Student: The target is the glycine cleavage system transcriptional repressor from Alteromonadales.

Its sequence is: MSDLFLVTATGEDKPGTLNRLADITHSHQGKWLSSRVVNLDGQVACIFKVQVPQKNTQALQQALLAVDDLHLSINGCKPAHLSQSESLSLVIDAEDRPGLINDITRLLVGHGVNVNKLECHRMSVPEAGGSVFTAELDLMVPDSENTAGIIAEIEGLQSQMVVNQVH

The starting nanobody is: DVQLVESGGGLVQPGGSLRLSCAASESLSRINFLAWYRQGPGEQRELVAVIASTGFTRYADSVKGRFTISRDNAKNMVYLLMSNLRPEDTAVYYCNRNLDGPWGQGTQVTVSS

This is the structural model for those sequences.
């Protein structure tokens, strides 16, 4: 019998951080079924779906929570949801403005789109009186026939915007 | 480490044209922004043009309509086509991802009769 749970961890990104978490997991006969790790400005945030023999669950969870140089939490896995969603990857480049991310995300919510990844960057261009915005999005679209419509609506949010689908 | 190497500068008469090149040591698809900067004698370095991964561009007001930034992802090259050059465009031109350096040697553009 095995158990499934989620682990989230945040903190300073130090050499060996992921290896230490992986070693703890492995030493309890656990494995990472899926994971996401991000680093930003010297900080790390990660989430792991862990499978472990039921007899080792409590010991593994206690060992993970004992790591005191990270903020860790243990969460239950939600039941699997059968989804007809399709993945869609986009790159958006635009002239930056207040509320741009808010407008993009509101549009996506209105279409029932789930965001698996949003990575954005800004570059100040004071010599041109503003900033350039770029965003990389990995989306789950519930109705794949709406993909072209979603792209067109994003492009319609302002005149100086380019949206490319990434394959 | 990403290396960016500038080339294509030279001496040109007012009204002339030059194309600067920036060779990248790694794929341009991993670079969100790539920009040309310039520094004239006794001046601070200023941004000239920027290109994002989709080909979206922005230009400093002083060069709009005269300069064109472009990228060739297959060759890992970014270009700056400079037209209708003026003496005020005389500078060392640099290619970089932002202001954080490290800066290359740059390429000198001199606009003089």

Tutor: All structures and outcomes here are computed predictions, and none is confirmed by experiment.

Student: The first step is F56H, in the binder's CDR2. What happens?

Tutor: Predicted affinity decreases sharply. Phe56 rests against the target's Asp93, Ala94, Glu95, Val132 and Gln160, whereas the histidine variant has no reliable placement. A smaller, more polar ring probably covers that patch poorly. The starting design remains the incumbent, the best so far.

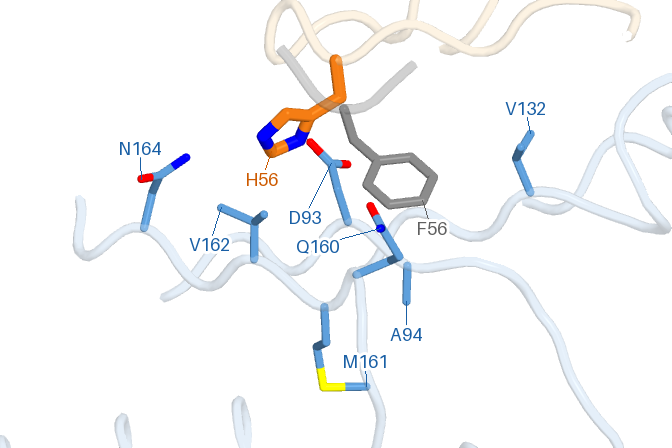
F56H near target Asp93, Ala94, Val132 and Gln160, with the old side chain gray, the new one orange and target residues blue. Only one of the repeated predictions is pictured each time, with dashes for its possible hydrogen bonds; the discussion ignores those that don't recur across predictions.

Student: What about R58K, also in CDR2?

Tutor: It is predicted to bind more tightly and becomes the incumbent. Lysine keeps arginine's salt bridge to target Glu95 and its contact with Val132. It gives up a hydrogen bond to target Gln160 but meets Val125 and Gly130, while binder Phe56 reaches target Val162. The slimmer tip may fit better while supplying the same charge.

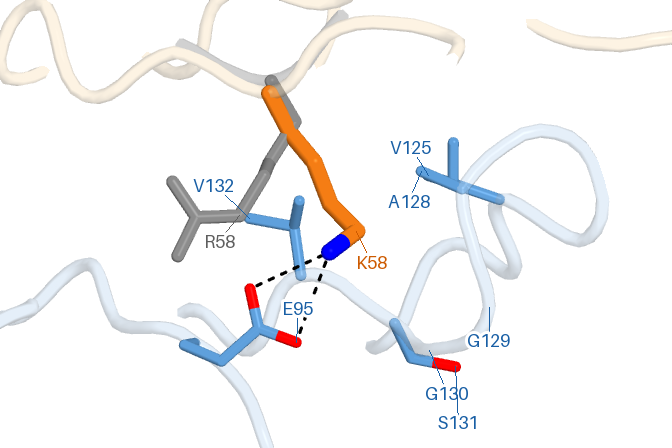
R58K beside target Glu95, Val125, Gly130 and Val132.

Student: And F33Y, in CDR1?

Tutor: That is predicted to bind much more weakly. Phe33 lies on the target's strand residues His121, Arg122, Met123, Val132 and Thr134. Tyrosine adds only a hydroxyl, which may be awkward to accommodate here, but no trustworthy complex emerges to show why. Phenylalanine stays.

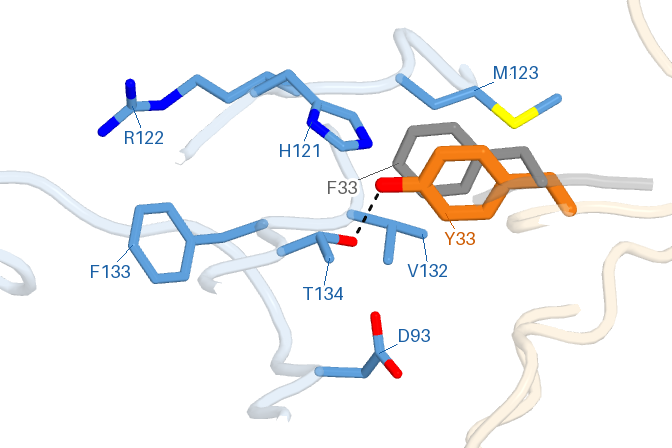
F33Y among target His121, Arg122, Met123, Val132 and Thr134.

Student: How does F56D fare?

Tutor: Predicted affinity falls steeply, and the binding geometry becomes uncertain. Aspartate removes the ring and would put a negative charge near the target's Asp93 and Glu95. Lost packing and repulsion are both plausible causes.

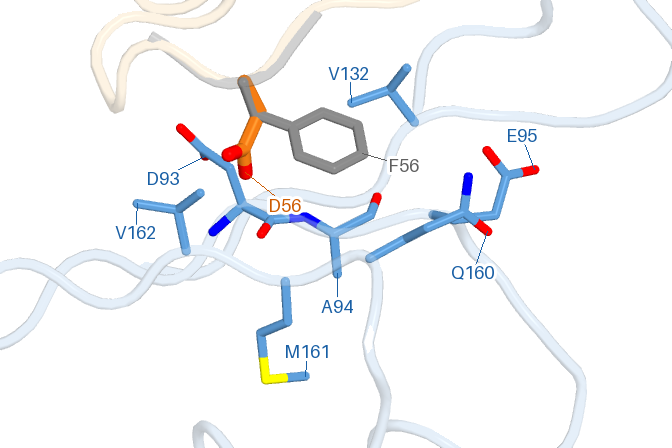
F56D laid onto the earlier design's pose, near target Asp93, Glu95 and Val132.

Student: Suppose N32H and F33M in CDR1 come together with F56W?

Tutor: Modelled binding is much weaker. His32 keeps asparagine's contacts with target His121 and Thr134 and forms hydrogen bonds to Glu119 and His121. Met33 touches the same residues as phenylalanine did. Trp56, however, loses target Gln160 and Val162, and binder Ser53 loses its backbone hydrogen bond to target Asp93. The larger ring may displace CDR2, though the changes cannot be judged separately.

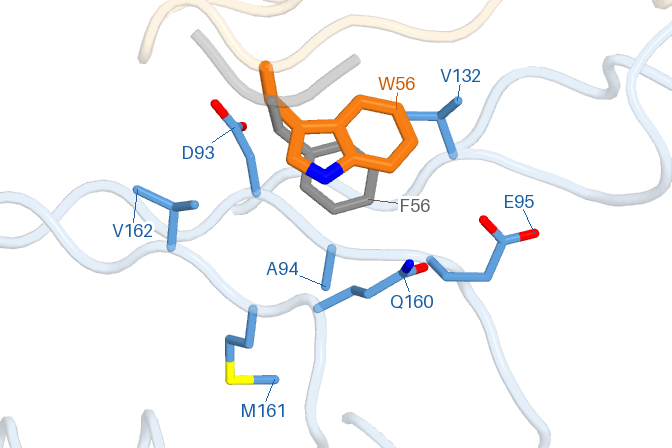
F56W beside target Asp93, Glu95, Gln160 and Val162.

Student: What does F56E do?

Tutor: It brings a large decrease in predicted affinity, with no dependable model of the complex. Glutamate is longer than aspartate but presumably has the same problem, offering an acidic patch another acid in place of a broad nonpolar face.

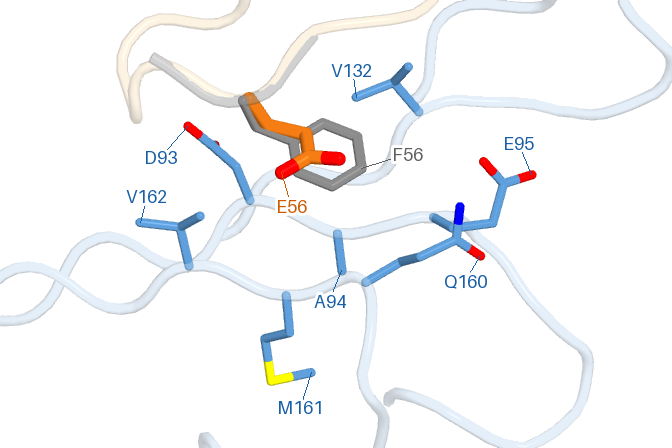
F56E laid onto the earlier design's pose, near target Asp93, Glu95 and Gln160.

Student: The next step is T54R, in CDR2. What follows?

Tutor: This variant is predicted to bind far more weakly. Thr54 nestles against target Val91, Asp93, Val162 and Asn164, hydrogen bonding to Asp93 through both backbone and side chain. Arginine keeps the backbone bond but loses the other, along with the Val162 contact. It forms no salt bridge with Asp93, which suggests it is too long to use that nearby charge.

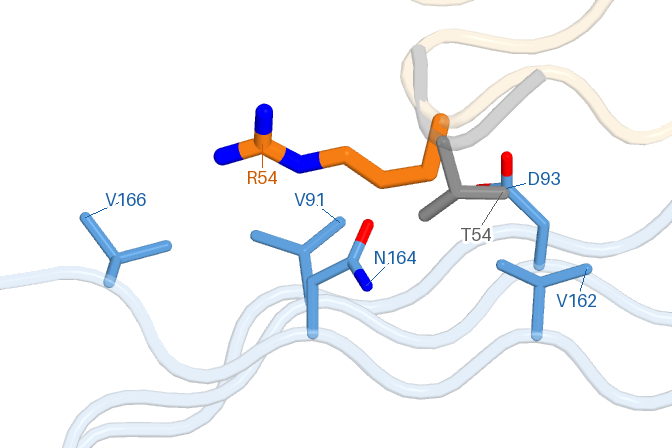
T54R beside target Val91, Asp93, Val162 and Asn164.

Student: What about T54Y and G55D, with R97Q in CDR3?

Tutor: Predicted affinity decreases. Tyr54 still touches target Val91 and Asn164, but loses Val162 and threonine's hydrogen bonds to Asp93. Asp55 only grazes the target, as glycine did, and Gln97 gives up arginine's faint contact with target Met123. The losses at position 54 are a likely cause, although this step does not isolate them.

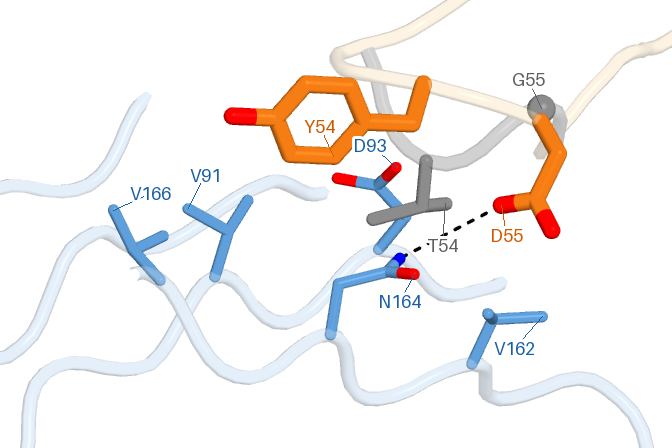
T54Y and G55D near target Val91, Asp93, Val162 and Asn164.

Student: And T54Y, F56Y and K58H together?

Tutor: Binding is expected to be much weaker, and the nanobody cannot be placed with confidence. The threonine hydroxyl that bonds to target Asp93 is gone, the ring at 56 is more polar, and a mostly neutral histidine replaces the lysine paired with target Glu95. Any of these could contribute.

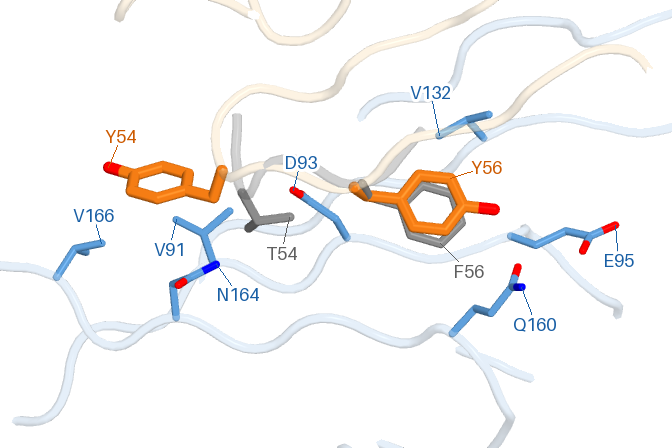
F56Y and T54Y near target Val91, Asp93, Glu95 and Val132.

Student: How does F56L compare with the incumbent?

Tutor: It is predicted to bind more weakly. Leucine retains target Asp93, Ala94 and Val162 but no longer reaches Glu95, Val132 or Gln160. The penalty is milder than with histidine or the acids, suggesting that nonpolar character does part of the job and the phenyl ring's shape does the rest.

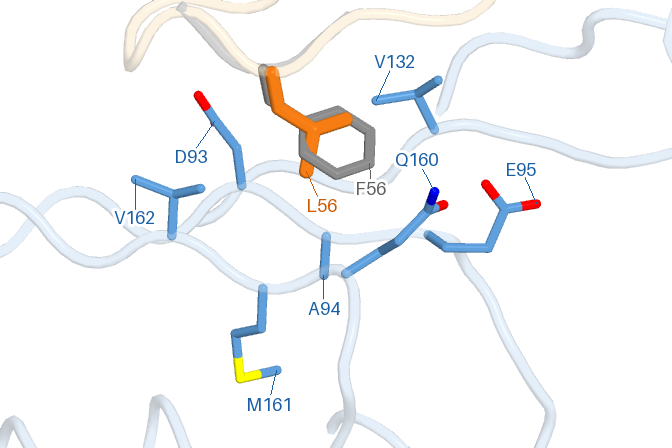
F56L beside target Asp93, Ala94, Val132 and Val162.

Student: What comes of T54I, F56M and K58S?

Tutor: Computed affinity drops a long way, and there is no credible arrangement from which to read new contacts. Isoleucine lacks the hydroxyl for target Asp93, methionine lacks the flat ring, and serine cannot form a salt bridge with target Glu95. Their separate costs are unknown. The incumbent still carries only R58K.

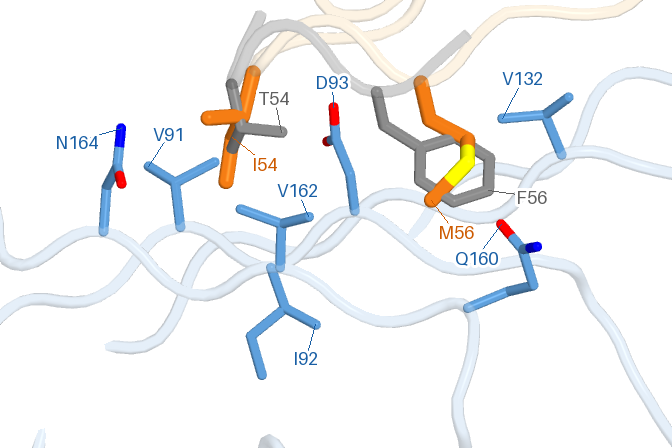
F56M and T54I near target Val91, Asp93, Val132 and Val162.

Student: What about S53R, in CDR2?

Tutor: Predicted affinity increases, so S53R joins R58K in the incumbent. Serine offered a backbone hydrogen bond to target Asp93. Arginine preserves it, leans on target Val91 and forms a salt bridge with Glu136. A long cationic side chain apparently finds an acidic partner from this position, which it did not from position 54.

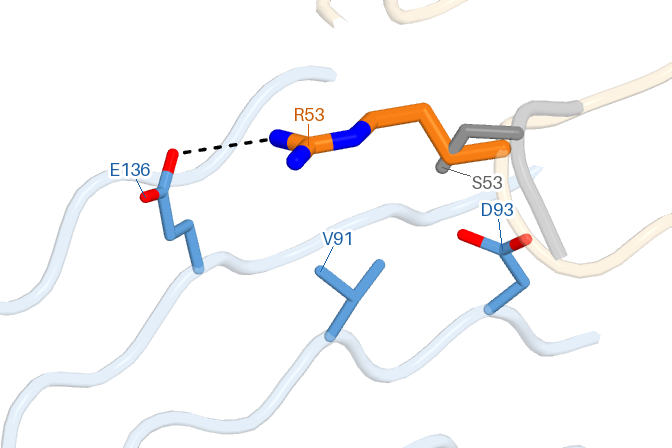
S53R with target Val91, Asp93 and Glu136.

Student: And N98S, in CDR3?

Tutor: Predicted affinity is essentially unchanged. Asn98 only brushes target Met123, and serine makes no lasting contact, so little seems to depend on this side chain. The change is not carried forward.

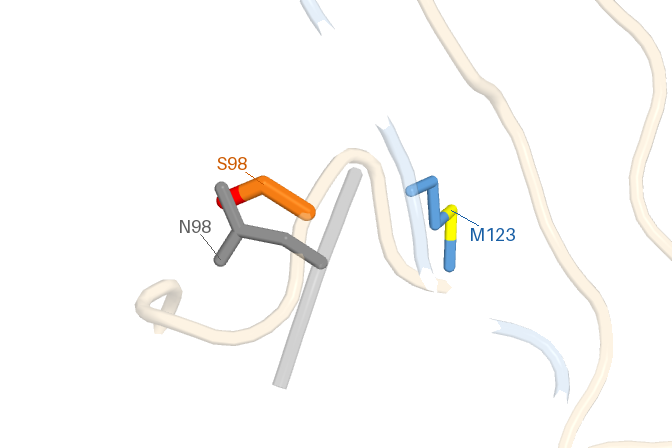
N98S near target Met123.

Student: What happens with F33Y, G55S and R97L?

Tutor: The combination is predicted to bind more weakly. This time Tyr33 is seated against phenylalanine's former partners, adding hydrogen bonds to target Thr134 and the backbone of His121 and Val132. Binder Asn32 loses its contact with target Thr134, and positions 55 and 97 lose their marginal contacts. The new bonds may not repay the cost of taking a hydroxyl out of water, but the contacts do not settle the cause.

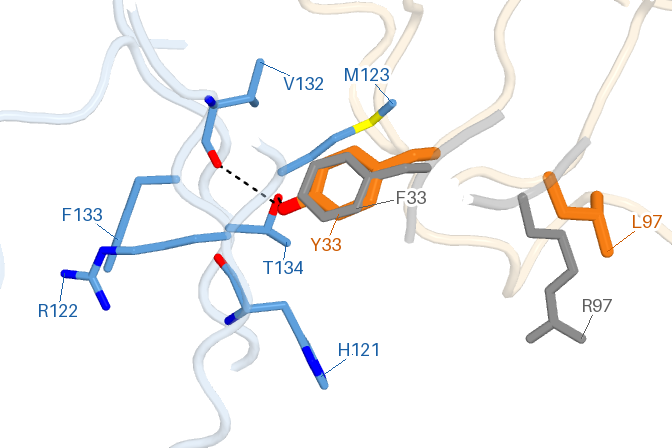
F33Y and R97L with target His121, Met123, Val132 and Thr134.

Student: How about T54A, with R97L and L99E in CDR3?

Tutor: This design is predicted to bind more tightly, and all three changes enter the incumbent. Ala54 loses threonine's side-chain hydrogen bond but keeps its packing partners, and its backbone now bonds to target Asn164 as well as Asp93. Binder Gly55 and Phe56 gain backbone bonds to target Asp93, and framework Leu47 settles against target Glu127.

A smaller residue may let CDR2 lie closer to the strands, but alanine cannot take sole credit. Leu97 has no stable contact, and Glu99, replacing a leucine that also had none, sits near target Glu127, where the like charges would ordinarily repel.

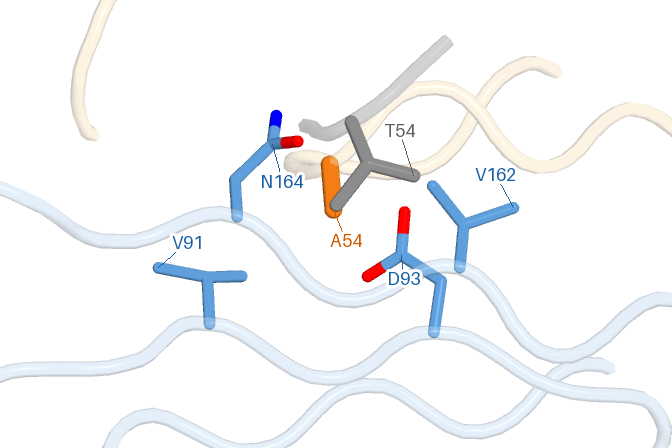
T54A beside target Val91, Asp93, Val162 and Asn164.

Student: What does A54Y do from there?

Tutor: Predicted affinity decreases greatly, so alanine stays. Tyrosine reaches target Val166 but loses packing against Asp93 and Val162 and the backbone bond to Asn164. Binder Phe56 also loses its backbone bond to target Asp93, and Lys58 loses a hydrogen bond to the backbone of target Gly129. The bulky ring seems to lever the loop out of place.

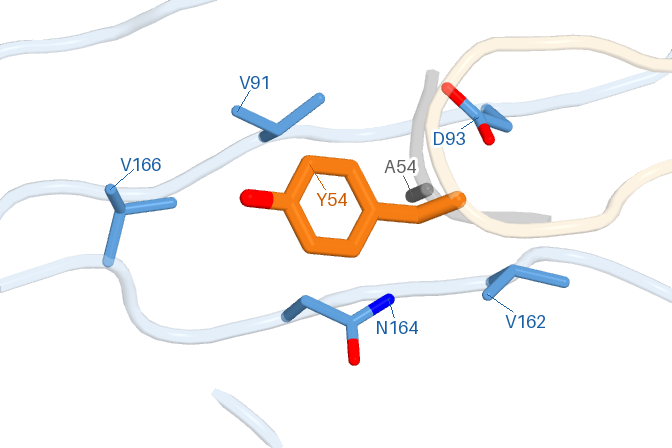
A54Y near target Val91, Asp93, Asn164 and Val166.

Student: And F33L, A54L and G55F?

Tutor: Much weaker binding is predicted. Leu33 lacks phenylalanine's contact with target Val132. Leu54 adds target Val163 but loses the bond to Asn164, while Phe55 keeps glycine's backbone bond to Asp93. Farther away, binder Leu47 trades target Glu127 for Met123 and Val125, and Lys58 lets go of target Gly129. This suggests a shift across the interface, which cannot be pinned on any one change.

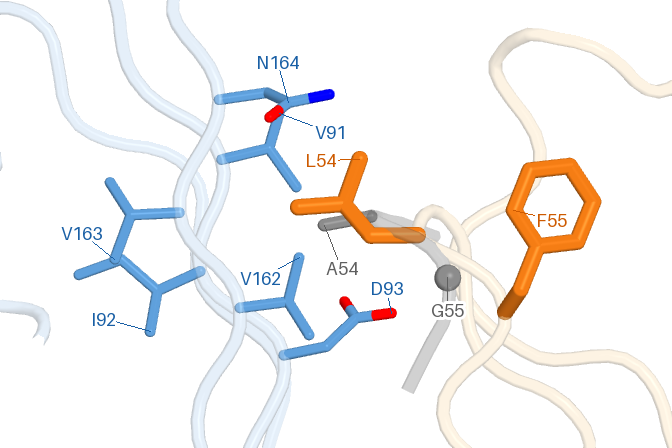
A54L and G55F near target Val91, Asp93, Val163 and Asn164.

Student: Which design comes out best overall?

Tutor: The incumbent carrying S53R, T54A, R58K, R97L and L99E. It is predicted to bind far more tightly than the starting nanobody, and its interface is modelled with confidence.

Its sequence is: DVQLVESGGGLVQPGGSLRLSCAASESLSRINFLAWYRQGPGEQRELVAVIARAGFTKYADSVKGRFTISRDNAKNMVYLLMSNLRPEDTAVYYCNLNEDGPWGQGTQVTVSS

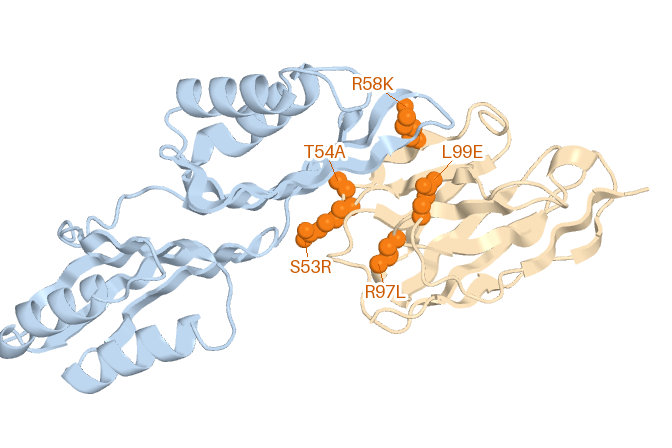
The final complex, with the target pale blue, the binder pale orange and side chains that differ from the start as orange spheres.

Student: So what does this target want from a binder?

Tutor: The predictions favor a CDR2 whose backbone, from position 53 to 56, hydrogen bonds to target Asp93, with a positive charge on either side: Arg53 for target Glu136 and Lys58 for target Glu95. Binder position 54 does best with a small residue, alanine or threonine. Glycine remains at 55, though its replacements appear only in combinations.

They also favor phenylalanine at binder positions 33 and 56, the first over target His121 to Met123, the second over Asp93 to Glu95, and both touching Val132. The binder's framework residues Glu46, Leu47, Ala60 and Asp61 hold the target's loop at Glu127, although no step varies them. CDR3 makes little contact, and the individual value of Leu97 and Glu99 is unresolved.

The changes to avoid, on these predictions, are bulk at 54, an acid or a smaller side chain at 56, and tyrosine at 33. Extra hydrogen bonds alone do not guarantee tighter predicted binding; the gains here come with both phenyl rings and the salt bridge to target Glu95 intact.